The starting design is an antibody Fv modelled against a DUF4926 domain-containing protein from Rhodospirillales. All structures and binding effects described here come from computation, with nothing measured.

Target: MQVVYVYQGGRDQALEGEVLELFPGARTLAATPGMQGMTEVTLEFPGGPVPDAVDRLRAMPRIVDAAPGSLGEGA

Starting design: VH: QVKLVESGGGVVQPGRSLRLSCEASGFTFRYYFMHWVRQAPGKGLEWVAVINKDGTTTYYADSVKGRFTISRDNSKNTVFMQMDSLRAEDTAVYYCHRIDYLDSQYNDYWGQGTLVTVSS VL: DIQMTQSPSTLSASVGDRVTITCRASQFIDGYLAWYQQKPGKAPKLLIYKASNLKSGVPSRFSGSGSETHFTLTISSLQPDDVATYYCQEYQSDPLTFGQGTKVEIK

This is the structural model for those sequences.
């Protein structure tokens, strides 16, 4: 299962570490520059689905947006 | 289904005020930035303002800075724009607009717009 | 602020023609450019994002290309349903900036 999230500013590994602490077993696959000076991060859950991961990410004050990864997703 | 419905447009004289509202449904409103975009009759689109998730950060186009105020009430799923000191050049259809900030899954959503006419 | 200049302002073509609209940015943009279609009385509809990515549900006759300061929208075979005004928009930084529009007509 993959999820993408975006936060304001250049890469902040401390914030990414906080995200990983909220999701035991998750790992960061990529962090790339996004629109408007944001950083977009791809998060993987190798242990299987975490059904509320997107909503939990969106609830975090520093997370601007989050969505399911496009891999294996329908239209 | 994401739905955005604007209201509060009308005809006003220069120097007067109006307050626009945009009611949102079909998504968890408090998680998204909200924008206003306007279009003068027969003209192109102009971005106006943005507000972050909790309303603590706002940003405005220079053409409206100091006269317009964007705000939100997350308990009512509503974004507002208070328009003070209106001028003839503010005459436009005003759209409520949501964009997703993800490069990999870019989406945008528009309301139907509400017309503001500023004339003597 | 980034200025976006579209050309032409108006374009008249026959059904089946290849149509090209250009958009120039006053500053370098890192591919954060969108193309919108707008029909009278309707809100704009997103066609292309990040210069070349076709939005889901948009006909494959639409394509986008370009980088840095020069971008194009192409309709490979113009259809009657494509009569509209087209806008480019940069979303690299605030303020978000639109081009002035290109009206496409069938002659």
């Amino acid at each position: 299962m993959q999820v993408v999230y975006v936060y304001q500013g250049g890469r902040d590994q401390a914030l990414e570490g906080e995200v990983l602490e909220l999701f035991p077993g998750a790992r960061t696959l990529a962090a790339t520059p996004g629109m408007q000076g944001m950083t977009e991060v791809t998060l993987e859950f190798p242990g299987g689905p975490v059904p509320d991961a997107v909503d939990r990410l969106r609830a975090m004050p520093r997370i601007v947006d989050a969505a399911p990864g496009s891999l294996g997703e329908g239209a | 289904q994401v739905k955005l419905v604007e209201s509060g447009g009308g005809v006003v004289q220069p120097g007067r005020s109006l307050r626009l509202s945009c009611e949102a449904s079909g998504f968890t409103f408090r998680y998204y930035f909200m924008h206003w975009v306007r279009q003068a009759p027969g003209k192109g689109l102009e971005w106006v303002a943005v507000i972050n998730k909790d309303g603590t950060t706002t940003y405005y186009a220079d053409s409206v800075k100091g006269r317009f105020t964007i705000s939100r009430d997350n308990s009512k799923n509503t974004v507002f724009m208070q328009m003070d000191s209106l001028r003839a050049e503010d005459t436009a259809v005003y759209y409520c607009h949501r964009i997703d900030y993800l490069d990999s899954q870019y989406n945008d959503y528009w309301g139907q717009g509400t017309l503001v006419t500023v004339s003597s | 602020d980034i200025q976006m200049t579209q050309s032409p302002s108006t374009l008249s073509a026959s059904v089946g023609d290849r149509v090209t609209i250009t958009c120039r940015a006053s500053q370098f943009i890192d591919g954060y450019l969108a193309w919108y279609q707008q029909k009278p009385g309707k809100a704009p509809k997103l066609l292309i994002y990040k210069a070349s990515n076709l939005k889901s549900g948009v006909p494959s006759r639409f394509s986008g290309s370009g980088s840095e300061t020069h971008f194009t929208l192409t309709i490979s075979s113009l259809q009657p349903d494509d009569v509209a005004t087209y806008y480019c928009q940069e979303y690299q930084s605030d303020p978000l900036t639109f081009g002035q529009g290109t009206k496409v007509e069938i002659k």

Numbering runs sequentially along each chain rather than following an antibody scheme. Binder residues are marked heavy or light; all others belong to the target.

Heavy CDR3 lies across the target's strands. Heavy Tyr101 rests against Met35, Gln36, Met38 and Val64, and its backbone hydrogen bonds to Asp65. Heavy Leu102 covers the surface around Val4, Val6 and Ala67. On either side, heavy Asp100 sits near Asp65 and heavy Asp103 near Glu40.

Heavy Tyr31 and heavy Tyr32 meet the helix at Arg58, heavy Phe33 touches Val64, and heavy Lys53 bonds to the backbone at the helix's end. The light chain holds Gly34 through Gln36. Each variant is compared with the reference, the best design up to that point.

## Variant 1: heavy 53

Heavy K53I, in CDR2, ranks lower. The lysine donates hydrogen bonds to the backbone of Arg58, Met60 and Ile63, where carbonyl oxygens suit a positive amine. Isoleucine cannot supply these bonds, which probably explains why the variant has no reliable placement.

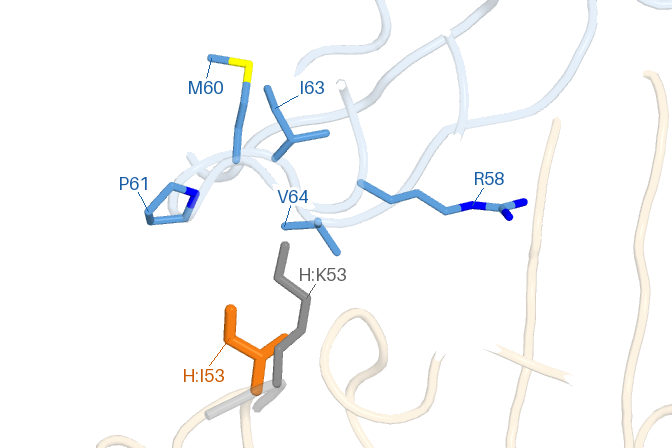
Heavy K53I is laid onto the reference pose near Arg58, Met60 and Ile63, with the old side chain gray, the new one orange and target residues blue. Dashes in these pictures mark polar contacts in a single prediction; the description keeps to bonds found in a majority of the models.

## Variant 2: light 94

With light D94Q, in CDR3, predicted binding is much stronger. The aspartate only grazes Gln36, whereas glutamine hydrogen bonds to it, plausibly because the longer, neutral amide can reach further and both donate and accept. Elsewhere, heavy Asp103 settles against Glu40 and heavy Gln105 loses its bond to the Pro68 backbone. This variant becomes the reference.

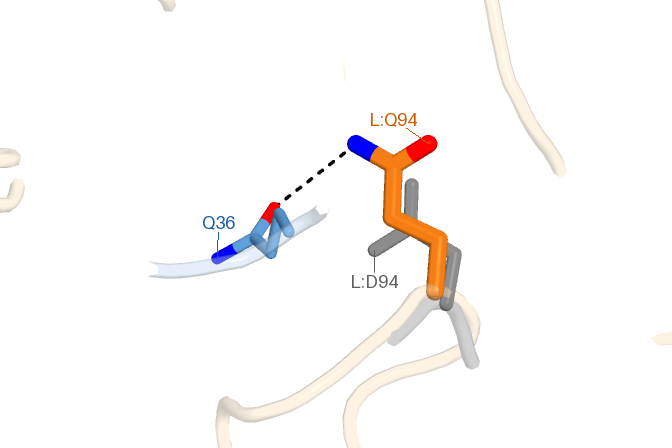
Light D94Q is shown beside target Gln36.

## Variant 3: heavy 33 and light 92

Heavy F33V with light Q92V ranks far lower. In the reference, the phenylalanine contacts Val64 and the glutamine pairs with Gln36 backbone to backbone. The variant cannot be positioned with confidence. Valine may be too short at the first site or distort the loop at the second, but the effects cannot be separated.

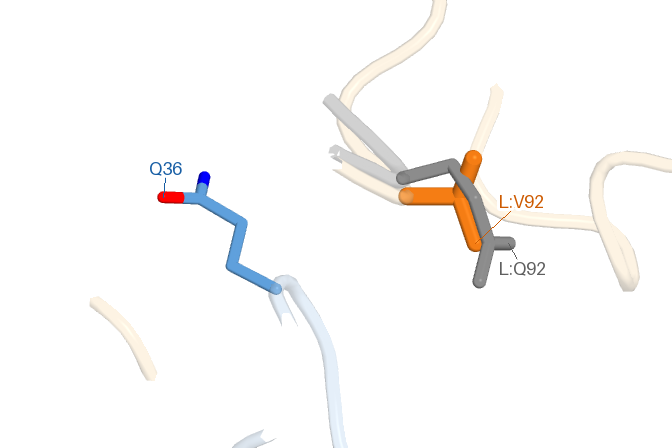
Light Q92V is shown with target Gln36.

## Variant 4: heavy 102 and light 91

Combining heavy L102F and light Y91W is expected to hurt greatly. The leucine fits against Val4, Val6 and Asp65 through Ala67, while the tyrosine lies against Met35 and bonds through its backbone to Gln36. No dependable pose emerges. Both replacements are larger, so crowding at either site is a reasonable guess.

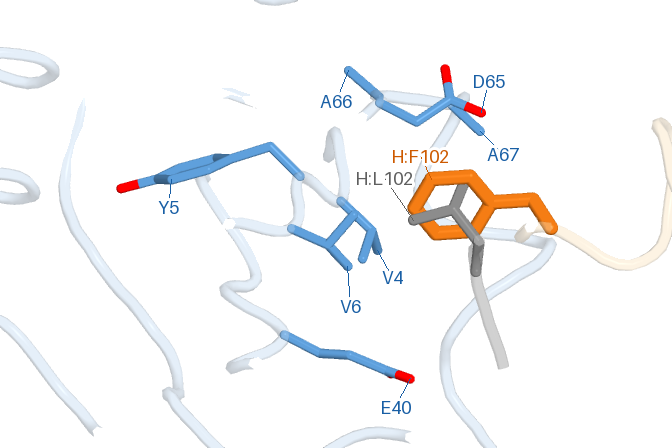
Heavy L102F is shown among target Val4, Val6, Glu40 and Ala67.

## Variant 5: heavy 31 and 101

Predicted affinity is much lower for heavy Y31F plus heavy Y101H. The original rings cover Arg58 and Ala59, and Met35, Met38 and Val64, respectively; the variant's placement is uncertain. The smaller, more polar histidine may suit that greasy patch poorly, though the hydroxyl lost at heavy 31 could also matter.

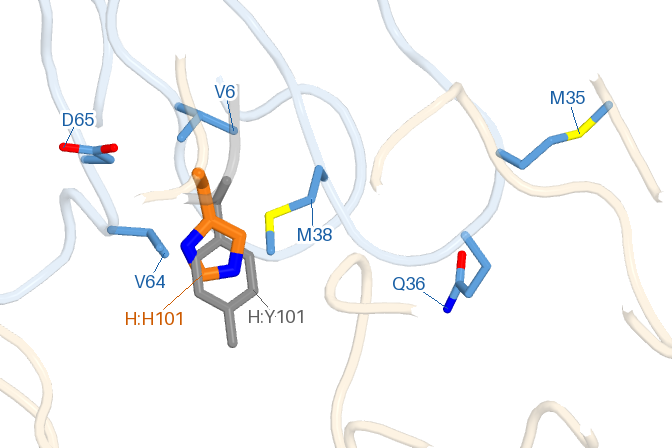
Heavy Y101H is shown near target Met35, Met38, Val64 and Asp65.

## Variant 6: heavy 100 and 104

Heavy D100S with heavy S104R ranks higher. Serine removes a negative charge beside Asp65 and makes only light contact there and at Met35. Heavy 104 goes from brushing Glu40 to brushing Leu71 and Gly72, with no salt bridge evident, while heavy Leu102 gains contact with Glu40. Reduced repulsion is a likely explanation, although neither substitution is tested alone. Both enter the reference.

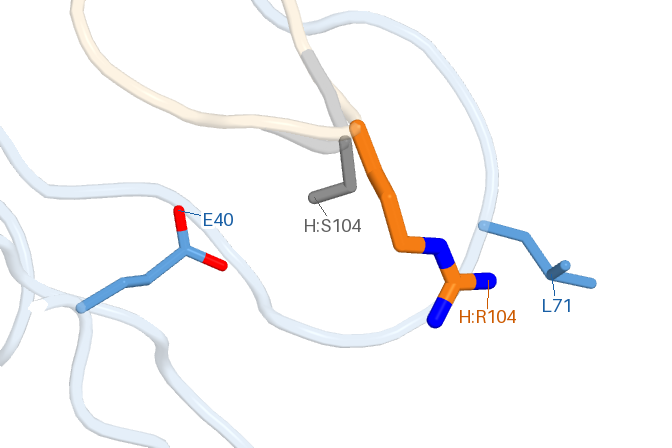
Heavy S104R is shown with target Glu40 and Leu71.

## Variant 7: heavy 33 and 101

Predicted binding is weaker with heavy F33L and heavy Y101V. Leucine still reaches Val64. Valine keeps Met35 and the backbone bond to Asp65, which it also leans against, but gives up Met38 and Val64. The binder shifts: heavy Ser100 and the heavy Leu102 backbone gain bonds to Asp65, while heavy Leu102 and heavy Asp103 pull away from Glu40. The new bonds apparently do not repay the lost contacts.

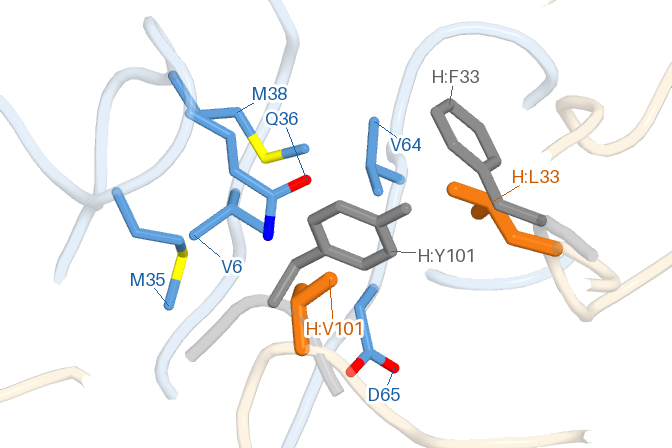
Heavy Y101V and heavy F33L are shown near target Met35, Met38, Val64 and Asp65.

## Variant 8: heavy 99 and 105

Heavy I99R together with heavy Q105S ranks about the same. Neither residue at heavy 99 makes steady target contact. Heavy 105 trades glutamine's contact with Gly72 for serine's faint touch on Ala67 and Leu71, and heavy Lys53 loses contact with Pro61. The effects may be small or may cancel, and the reference stays.

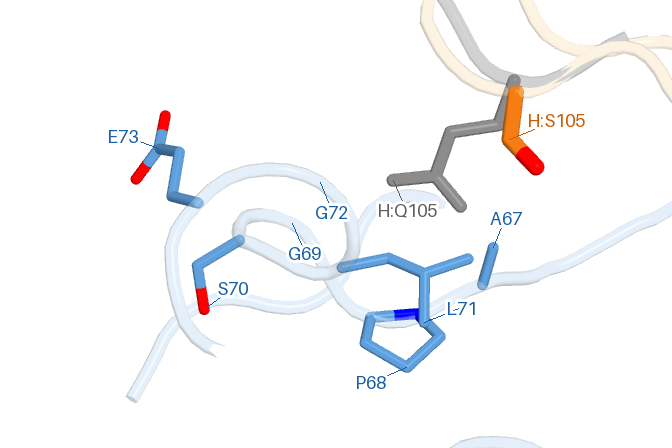
Heavy Q105S is shown alongside target Ala67 through Glu73.

## Variant 9: heavy 31

Heavy K31 replaces tyrosine in heavy Y31K, and predicted affinity is far lower. The ring's contacts with Arg58 and Ala59 give way to an unresolved binding arrangement. Lysine offers no flat face and brings a positive charge near the arginine, either of which could explain the loss.

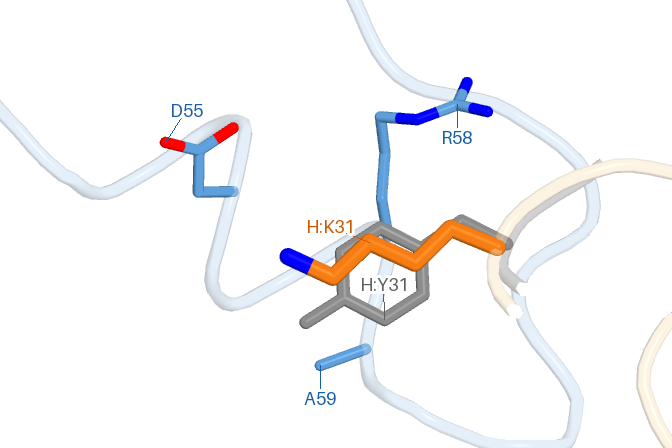
Heavy Y31K is shown by target Asp55, Arg58 and Ala59.

## Variant 10: light 32 and 93

Light Y32T with light S93T is expected to hurt badly. The CDR1 tyrosine covers Gly34 and Met35 and bonds to the Met35 backbone; threonine scarcely reaches Met35. Light 93 skims Gln36 both before and after. Heavy Lys53 also loses Pro61, and heavy Asp103 loosens against Glu40. The missing ring is the likelier cause, though it is not isolated.

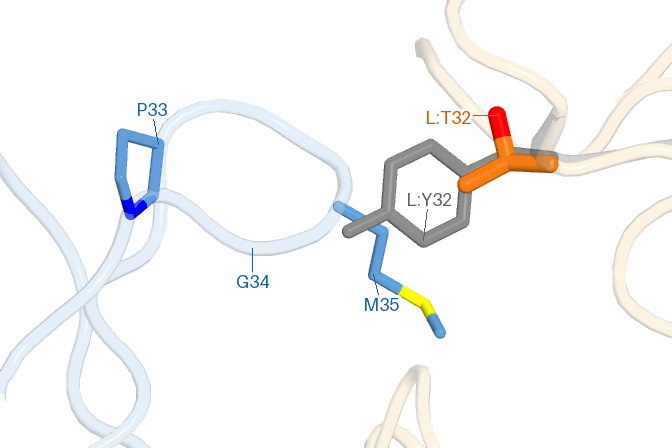
Light Y32T is shown next to target Pro33, Gly34 and Met35.

## Variant 11: heavy 101 and light 32

Pairing heavy Y101F with light Y32T ranks far lower. Both tyrosines contact Met35 in the reference, and the variant has no trustworthy pose. Light Y32T recurs here, strengthening suspicion of it and leaving open whether phenylalanine alone would serve at heavy 101.

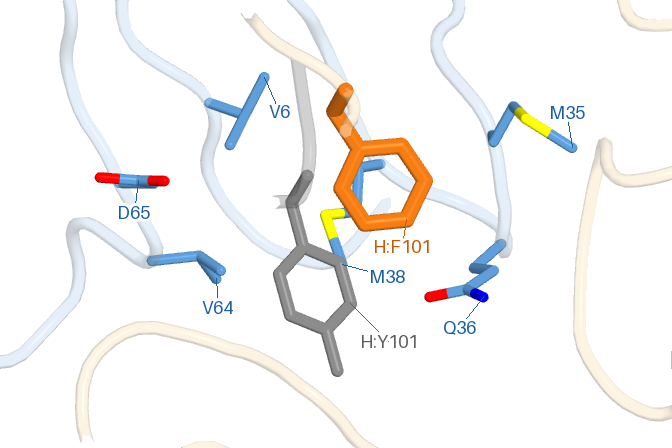
Heavy Y101F is shown with target Met35, Met38, Val64 and Asp65.

## Variant 12: light 93 and 96

For light S93R plus light L96Y, predicted binding is much weaker. The serine lies at the edge of Gln36 and the leucine rests against it. With both enlarged, the model finds no convincing fit, perhaps because room around Gln36 is limited.

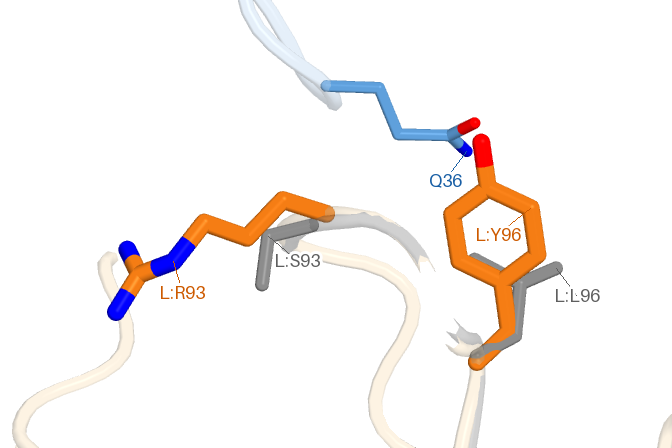
Light L96Y and light S93R are laid onto the reference pose at target Gln36.

## Variant 13: heavy 98 and light 93

Heavy R98L with light S93R ranks far lower. The original residues have only marginal contact with Ala75 and Gln36, respectively, yet the pose becomes unreliable. Those contacts do not explain the loss. Light S93R is the shared suspect, but heavy Arg98 might also support its own loop.

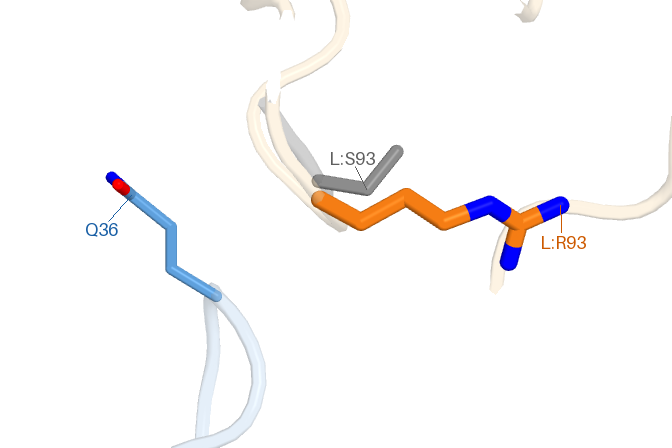
Light S93R is shown near target Gln36.

## Variant 14: heavy 103 and light 92

Predicted affinity is higher with heavy D103S and light Q92K. Serine keeps the backbone bond to Glu40 and replaces a like-charge encounter with a side-chain hydrogen bond. Lysine preserves the backbone pairing with Gln36, and the light Ser93 backbone gains a bond there. Meanwhile, light Tyr32 and light Tyr91 lose their bonds to Met35 and Gln36, respectively, and heavy Leu102 leaves Glu40. The serine offers the clearer rationale, but credit belongs to the pair, which joins the reference.

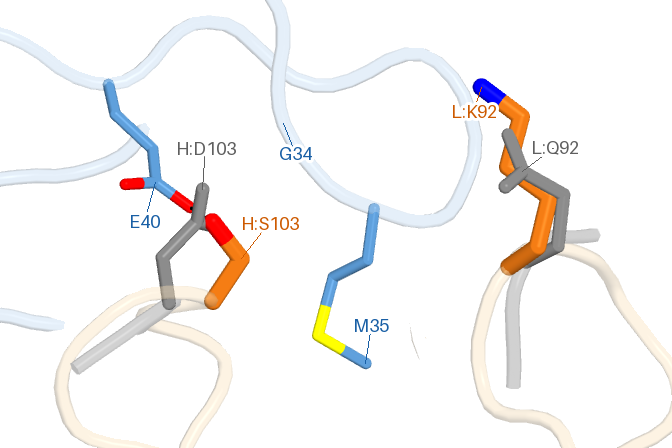
Heavy D103S and light Q92K are shown with target Gly34, Met35 and Glu40.

## Variant 15: heavy 105

On its own, heavy Q105S ranks lower. In this reference, glutamine again bonds to the Pro68 backbone; serine bonds to the Gly72 backbone instead. Heavy Arg98, heavy Asn107 and heavy Tyr109 pick up the target's tail at Gly74 and Ala75, while light Ser93 loses its Gln36 bond. Tail contacts may be a poor exchange. Variant 8, with no net change, had no Pro68 bond to lose and also carried heavy I99R.

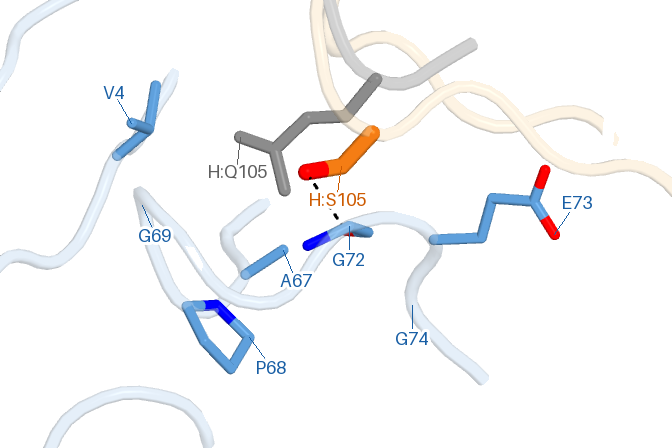
Heavy Q105S is shown near target Ala67, Pro68, Gly72 and Gly74.

## The resulting design

Variant 14 is the best overall, ranking far above the start with a confidently modelled interface. It carries heavy D100S, S104R and D103S, and light D94Q and Q92K.

Final design: VH: QVKLVESGGGVVQPGRSLRLSCEASGFTFRYYFMHWVRQAPGKGLEWVAVINKDGTTTYYADSVKGRFTISRDNSKNTVFMQMDSLRAEDTAVYYCHRISYLSRQYNDYWGQGTLVTVSS VL: DIQMTQSPSTLSASVGDRVTITCRASQFIDGYLAWYQQKPGKAPKLLIYKASNLKSGVPSRFSGSGSETHFTLTISSLQPDDVATYYCQEYKSQPLTFGQGTKVEIK

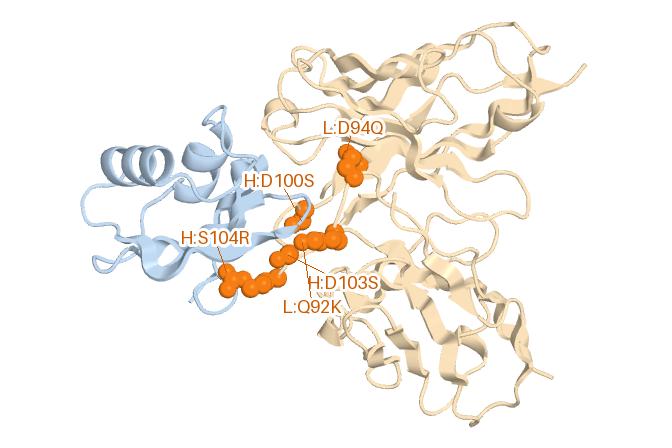
The whole complex shows the target in pale blue, the binder in pale orange and the substituted side chains as orange spheres.

## What the target wants

The predictions favor keeping heavy Tyr101 and heavy Leu102 on the hydrophobic strands, heavy Phe33 at Val64, and light Tyr32 and light Tyr91 around Met35, although that evidence comes from paired substitutions. Single substitutions support the heavy Tyr31 ring and the heavy Lys53 amine at the helix, where heavy Tyr32 also holds Arg58. They also support glutamine at light 94 beside Gln36 and, in the final setting, at heavy 105 beside Pro68.

Near Asp65 and Glu40, the predictions favor small, neutral hydrogen-bonding side chains at heavy 100 and 103, as tested alongside heavy Arg104 and light Lys92. They argue against placing acids opposite these acids, shrinking the contacting aromatics, or adding bulk at heavy 102 and light 91, 93 and 96.